The target is a bacterial replication protein.

Target sequence: MSSYEYQSVMNNTKWQEIRNAMNDCSINTIWRIQNFKTKYISNWDGDWFYHFKGNYKSIEWLEIKIENLEEKDQLINILRTINVPGEAKGDVIKVYGYVQNSNSVNYL

Starting nanobody: ELQLVESGGGLVQAGGSLTVSCAASGFALINYWVGWSRQAPGKERELVAAILEDGSIFYADTVKGRFTISRDNAKNTLYLQMNSLKPEDTAMYYCAKWVETWNIIRIYWGQGTQVTVSG

Modelled complex:
């Protein structure tokens, strides 16, 4: 029998900081999450305040999609102040909730 | 010692059916987060189906409606009934147990059982 190990690289405080920052900024974004246990990927959602709250422990990753690509660097700077593990590809920023076997993790 | 032993794999024609089994020893399956993952050559391991700690059942979209996960607690055995099999279902199928402690999730795997779908 072999085993794999996943480690949470976020905490409730950092998720809450993302929620507040995205809700308070003027950049139009939509988000979706993957549930770690079920692997279900949510629909894209524009409501940070009412819908992105609670049960943060279940988040395998969060994707933030930018509607106006010219605002990408501003969004990345906001996320950098929170110090979140993640990566950016095109108009999508991915924030990691869990990583496998404490592999090196890129920060934005 | 804790063991997960998969069996029941084999070669099957597209459109066919197959049931794979996982015998657990050294622990009881009841009330654990358990399930099936699969890995095709050159691809990452992906979740196929799971039974969560509260008994709720989840399926990957690619198998929903075709596969059925079940657990026999008296035999300490986990099953995956696979119907309407497709060539893309070809993979090594692994029985899995998820254990969560604080900020770490550890996944235990068996050796796997090969399912090959031809046609």
């Amino acid at each position: 029998m072999s085993s794999y190990e996943y480690q949470s690289v976020m905490n409730n405080t950092k998720w809450q900081e993302i929620r507040n920052a995205m809700n308070d900024c003027s950049i139009n974004t939509i988000w979706r999450i993957q549930n770690f246990k079920t692997k279900y990927i949510s629909n894209w959602d524009g409501d940070w305040f009412y819908h992105f709250k609670g049960n943060y422990k279940s988040i395998e990753w969060l994707e933030i999609k930018i509607e106006n690509l010219e605002e990408k660097d501003q969004l990345i700077n906001i996320l950098r102040t929170i110090n979140v593990p993640g990566e950016a590809k095109g108009d999508v920023i991915k924030v990691y909730g869990y990583v496998q076997n404490s592999n090196s993790v890129n920060y934005l | 010692e804790l063991q997960l032993v998969e069996s029941g794999g084999g070669l099957v024609q597209a459109g066919g059916s197959l049931t794979v089994s996982c015998a657990a020893s050294g622990f009881a399956l009841i009330n654990y987060w358990v399930g099936w993952s699969r890995q095709a050559p050159g691809k990452e391991r992906e979740l196929v189906a799971a039974i969560l700690e509260d008994g709720s059942i989840f399926y990957a979209d690619t198998v929903k409606g075709r596969f059925t996960i079940s657990r026999d607690n008296a035999k300490n055995t986990l099953y995956l009934q696979m119907n309407s099999l497709k060539p893309e279902d070809t993979a090594m199928y692994y029985c899995a147990k998820w254990v969560e402690t604080w900020n770490i999730i550890r996944i235990y795997w068996g050796q796997g059982t090969q399912v090959t779908v031809s046609g």

Every structure and binding outcome here is a computed prediction, with no measurement behind it.

## Trial 1: I105V and R106H

With I105V and R106H in the binder's CDR3 loop (numbering is sequential along each chain), predicted affinity falls. Valine is one carbon smaller than isoleucine, and histidine replaces a long, positive side chain with a mostly neutral ring. Neither this variant nor the starting nanobody can be placed reliably on the target, so contacts cannot explain the result. The start remains the working design.

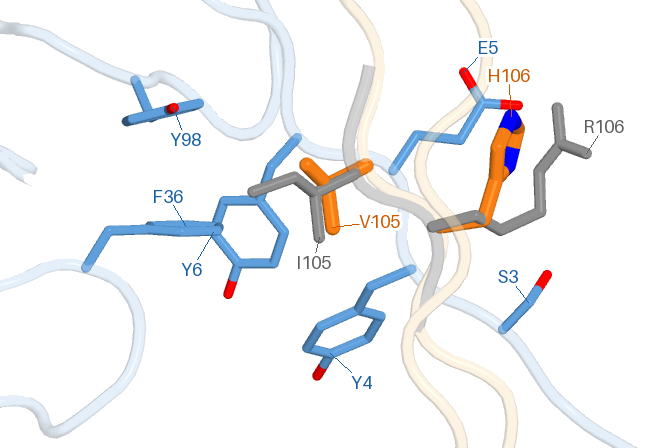
I105V and R106H, with old side chains in gray, new ones in orange, and target residues including Glu5, Tyr6 and Phe36 in blue. Only one of the repeated predictions is pictured each time, with dashes for its possible hydrogen bonds; the discussion ignores those that don't recur across predictions.

## Trial 2: E53R, F58P and I105V

Combining E53R and F58P in CDR2 with I105V is expected to hurt binding. The first reverses a charge, and the second restricts the backbone and removes its hydrogen bond donor. Either could be costly, but there is no dependable structure to check against.

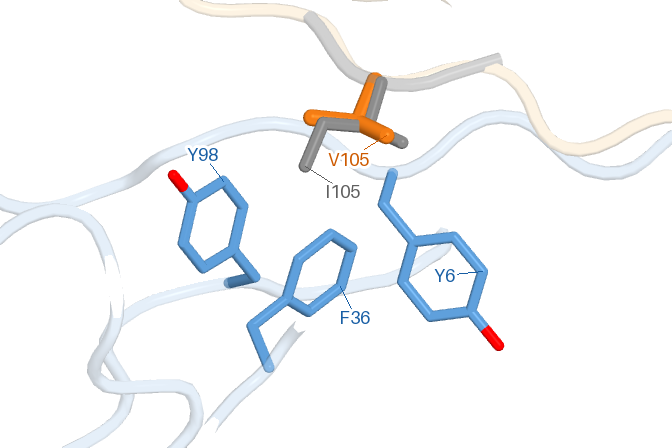
I105V with target Tyr6, Phe36 and Tyr98.

## Trial 3: E53K, I107T and Y108R

E53K in CDR2 comes with I107T and Y108R in CDR3, and computed binding goes down. The binder becomes more positive and gives up two sizeable packing side chains. Where it sits is still uncertain, as is the cause of the decline.

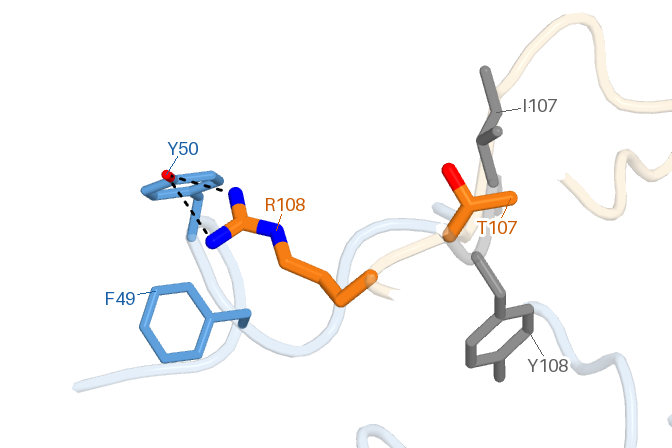
I107T and Y108R with target Phe49 and Tyr50, the old binder overlaid on the new pose.

## Trial 4: F58L and I105L

The variant carrying F58L in CDR2 and I105L in CDR3 is predicted to bind more weakly. Both positions stay hydrophobic, but one loses its ring and the other branches farther from the backbone. Shape may therefore matter, though the model offers no trustworthy contacts.

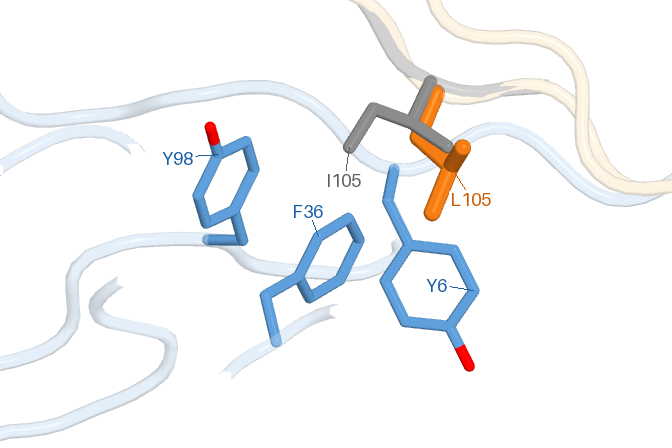
I105L with target Tyr6, Phe36 and Tyr98.

## Trial 5: W33I and E53D

Pairing W33I in CDR1 with E53D in CDR2 lowers predicted affinity. Isoleucine lacks tryptophan's broad, flat face, while aspartate carries glutamate's charge on a shorter arm. Lost surface or reach is plausible, but the binding geometry is unresolved.

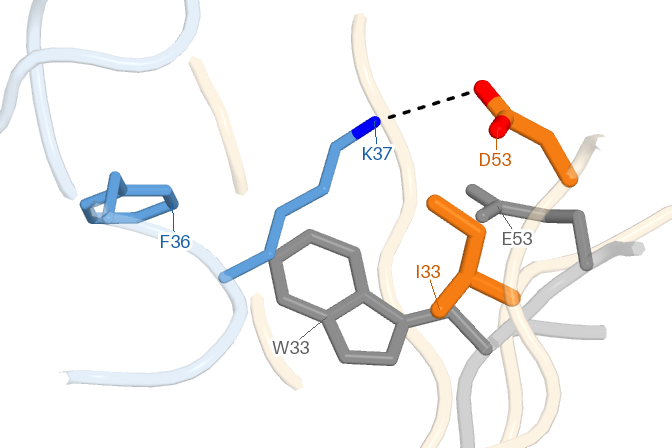
W33I and E53D with target Phe36 and Lys37.

## Trial 6: F58T and N103T

F58T in CDR2 and N103T in CDR3 leave computed binding about the same. One removes an aromatic ring and the other swaps small polar side chains. The pair seems tolerated, but no clear binding mode emerges and neither substitution is kept.

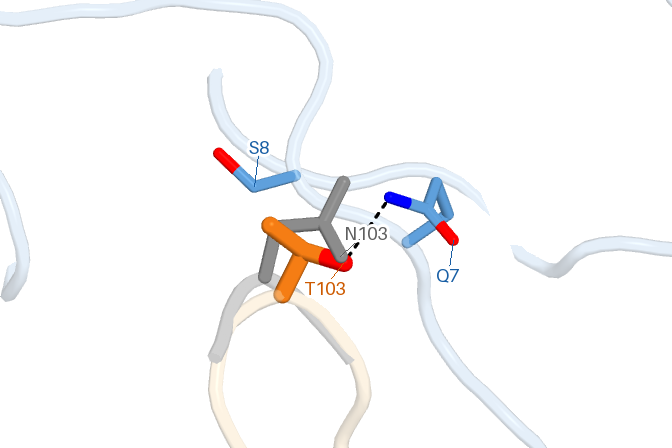
N103T with target Gln7 and Ser8.

## Trial 7: W33D, I104R and I105Y

With W33D in CDR1 and I104R and I105Y in CDR3, predicted affinity falls. Two hydrophobic side chains become charged, and a third grows into a ring. Charges are generally costly to bury, although the placement is too doubtful to say whether these would be buried.

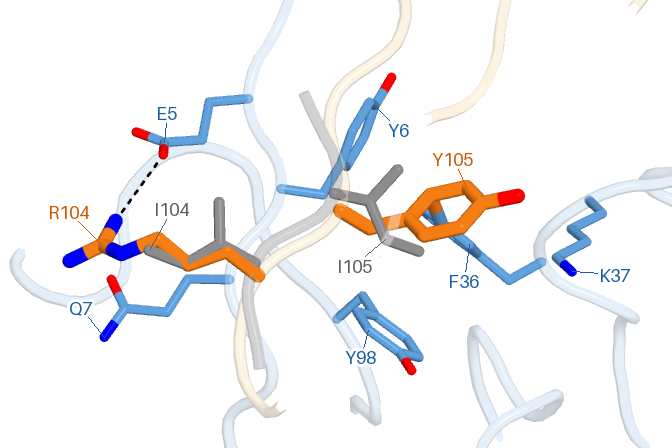
I104R and I105Y with target residues including Glu5, Tyr6, Gln7 and Phe36.

## Trial 8: I105M and I107V

The CDR3 substitutions I105M and I107V are expected to hurt binding. Methionine is longer and more flexible than isoleucine, while valine is smaller. Keeping both positions hydrophobic is apparently not enough, and there are no reliable contacts to show why.

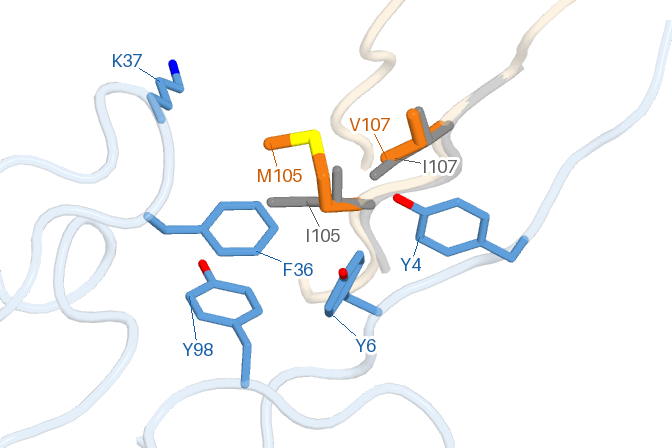
I105M and I107V with target residues including Tyr4, Tyr6 and Phe36.

## Trial 9: W33R and I107E

W33R and I107E put opposite charges into CDR1 and CDR3, and computed binding goes down. The complex remains poorly defined. Each variant so far without an aromatic residue at binder position 33 has done worse, which hints at a role for the ring, though other substitutions always came along.

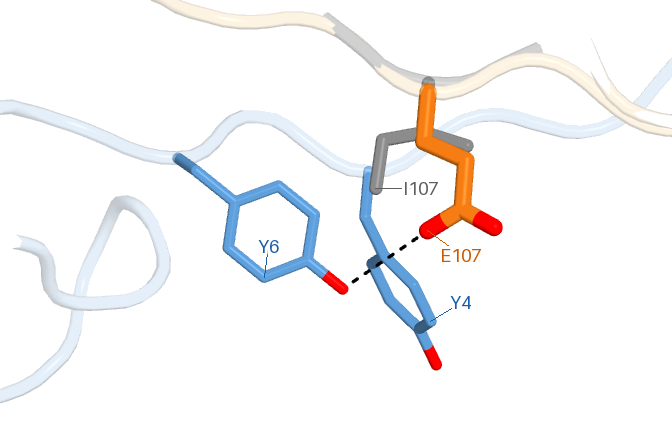
I107E with target Tyr4 and Tyr6.

## Trial 10: N103D and I107V

After N103D and I107V in CDR3, predicted affinity is essentially unchanged. Aspartate adds a charge in nearly the shape of asparagine, and valine trims one carbon. These modest changes do not settle the binder's position, and the working design stays as it is.

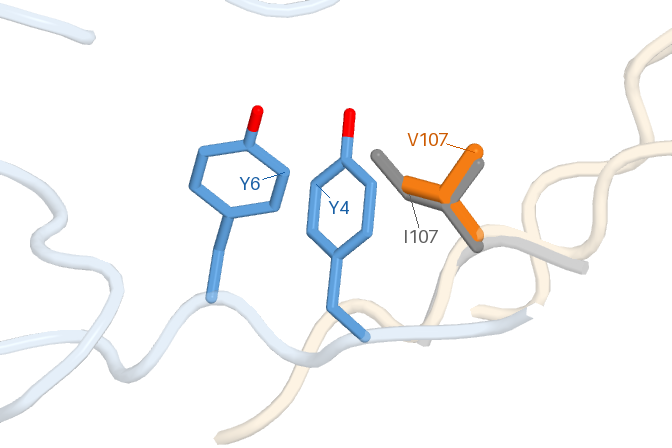
I107V with target Tyr4 and Tyr6.

## Trial 11: W33Q, N103T and I107H

A binder with W33Q in CDR1 and N103T and I107H in CDR3 is predicted to bind more weakly. Glutamine and histidine both replace hydrophobic surface with polar groups. The result fits an aromatic preference at binder position 33, but with no convincing complex that remains a guess.

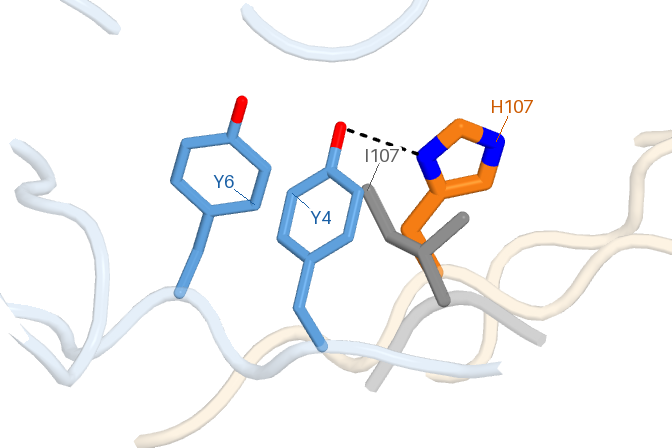
I107H with target Tyr4 and Tyr6.

## Trial 12: F58T and W102G

With F58T in CDR2 and W102G in CDR3, the modelled interface improves, and this becomes the working design. The binder now takes up a well-defined position. Its Thr58 rests against Thr38 in a target loop, while its Gly102 makes no lasting contact.

Removing a bulky tryptophan may relieve crowding or let CDR3 bend into place, and the compact threonine may suit the target loop. F58T brought no gain alongside N103T, which points toward W102G or the combination, but neither is tested alone.

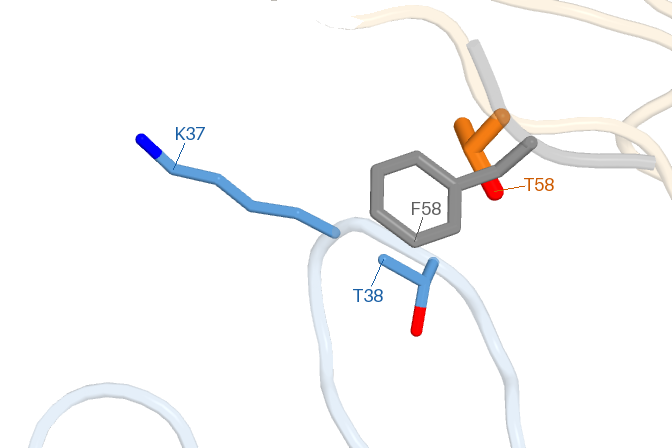
F58T with target Lys37 and Thr38.

## Trial 13: W33Y and I105V

Adding W33Y in CDR1 and I105V in CDR3 makes predicted affinity rise sharply, and both are carried forward. Binder Trp33 lay against target Phe36 and Lys37. Tyr33 gives up Phe36 but still touches Lys37 and adds a hydrogen bond to its backbone. Binder Trp98 now contacts both of those target residues, while binder Leu2 loses target Met1.

Like the isoleucine before it, binder Val105 forms a backbone hydrogen bond with target Tyr6 and touches target Phe36, but it no longer reaches target Tyr98. The two smaller side chains may let the binder settle more snugly around the target loop. I105V also appeared in two unsuccessful combinations, so its value may depend on its neighbours.

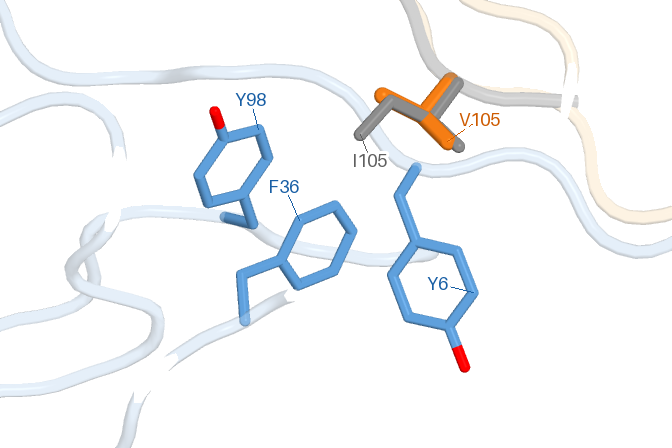
I105V with target Tyr6, Phe36 and Tyr98.

## Trial 14: Y33W, I107E and Y108T

Y33W restores the CDR1 tryptophan while I107E and Y108T change CDR3, and computed binding goes up. All three enter the working design. Binder Glu107 keeps the backbone hydrogen bond to target Tyr4, and it hydrogen bonds to target Tyr6 where isoleucine only packed. Binder Thr108 holds on to target Ser3 but lacks the tyrosine's contact with target Met1, which binder Leu2 touches again.

Binder Trp33 regains target Phe36, while the bond to the target Lys37 backbone and both contacts of binder Trp98 disappear. Binder Ile104 now meets target Gln7, and binder Arg106 turns its contact with target Ser3 into a hydrogen bond. Better polar pairing along the target's first strand may explain the gain, though the three substitutions cannot be separated.

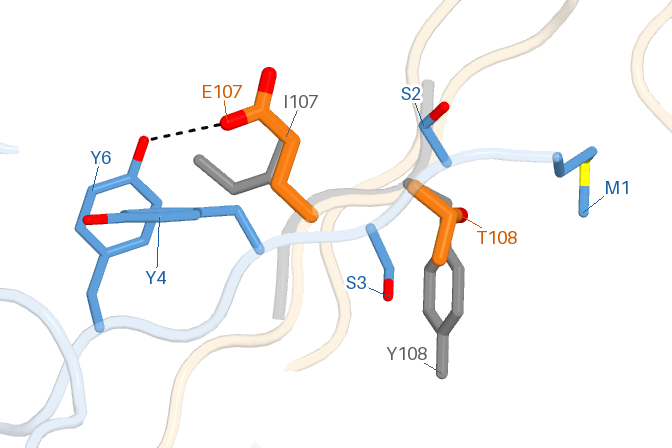
I107E and Y108T with target Met1, Ser2, Ser3, Tyr4 and Tyr6.

## Trial 15: L52Q and Y59M

L52Q and Y59M, both in CDR2, are expected to hurt binding and are not kept. Binder Gln52 touches target Lys37 just as leucine did, and binder position 59 has no persistent target contact before or after. The contacts do not explain the loss. Leucine may better suit the lysine's hydrocarbon stem, or Tyr59 may support the nanobody's own fold.

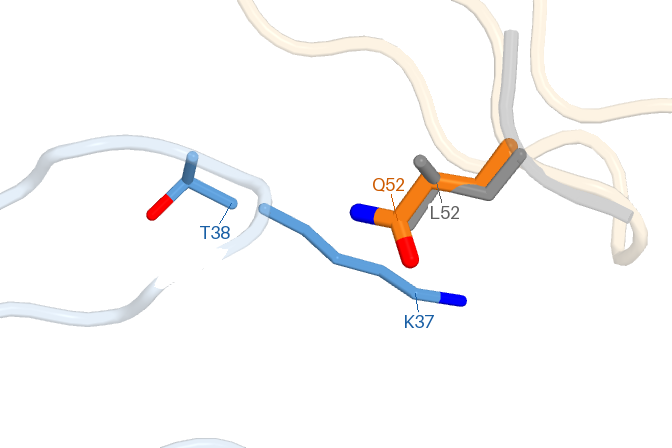
L52Q with target Lys37 and Thr38.

## Trial 16: W33F and T101S

With W33F in CDR1 and T101S in CDR3, the modelled interface deteriorates badly. Binder Phe33 touches target Lys37 but loses Phe36, while neither side chain at binder position 101 steadily engages the target. Farther away, binder Leu2 and Ile104 lose target Met1 and Gln7 respectively, and the hydrogen bond from binder Arg106 to target Ser3 lapses into simple contact.

Phenylalanine has neither tryptophan's breadth nor tyrosine's hydroxyl, which could explain the drop, although T101S might also alter the shape of CDR3. Both substitutions are discarded.

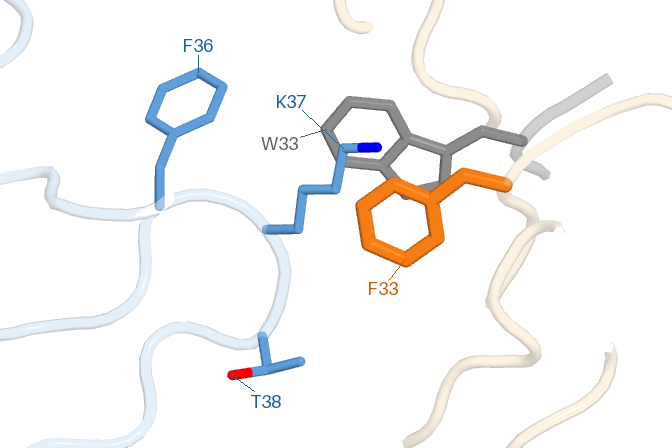
W33F with target Phe36, Lys37 and Thr38.

## The final design and what the predictions favor

The best design comes from trial 14 and is predicted to bind far more tightly than the start. It differs from it by F58T, W102G, I105V, I107E and Y108T.

Final sequence: ELQLVESGGGLVQAGGSLTVSCAASGFALINYWVGWSRQAPGKERELVAAILEDGSITYADTVKGRFTISRDNAKNTLYLQMNSLKPEDTAMYYCAKWVETGNIVRETWGQGTQVTVSG

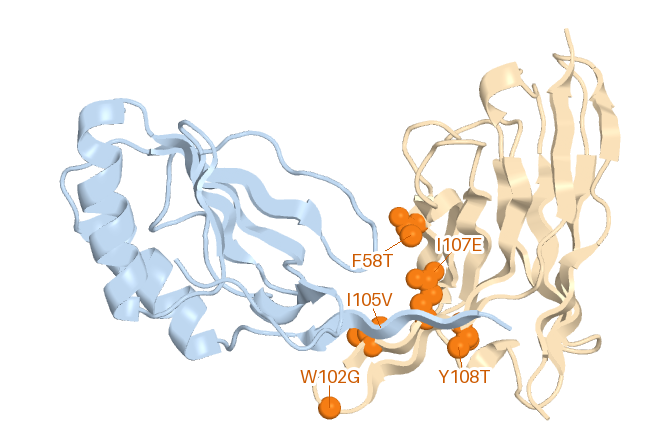
The final complex, with the target in pale blue, the binder in pale orange, and side chains that differ from the start as orange spheres.

The predictions favor a binder that pairs, backbone to backbone, with the target's first strand. Binder Asn103, Val105, Glu107 and Trp109 hydrogen bond to target Ser8, Tyr6, Tyr4 and Ser2, respectively. Along this stretch, the best model has a compact hydrophobic side chain at 105 against target Phe36, a positive one at 106 forming a salt bridge with target Glu5, a hydrogen bond partner at 107 for target Tyr6, and a small polar one at 108 beside target Ser3.

The second anchor is the target loop from Phe36 to Lys39. Here the predictions favor tryptophan or tyrosine at binder position 33, with hydrophobic Leu52 and negative Glu53 meeting the stem and charge of target Lys37. Binder Leu47 and the small Thr58 cover target Thr38.

The combinations to avoid are those that put other residues at binder position 33, shorten or reverse the acid at 53, or place leucine, methionine or tyrosine at 105. Keeping bulky rings at both 58 and 102 also looks unfavorable. Because every trial changes several residues, each of these preferences is an inference from combinations.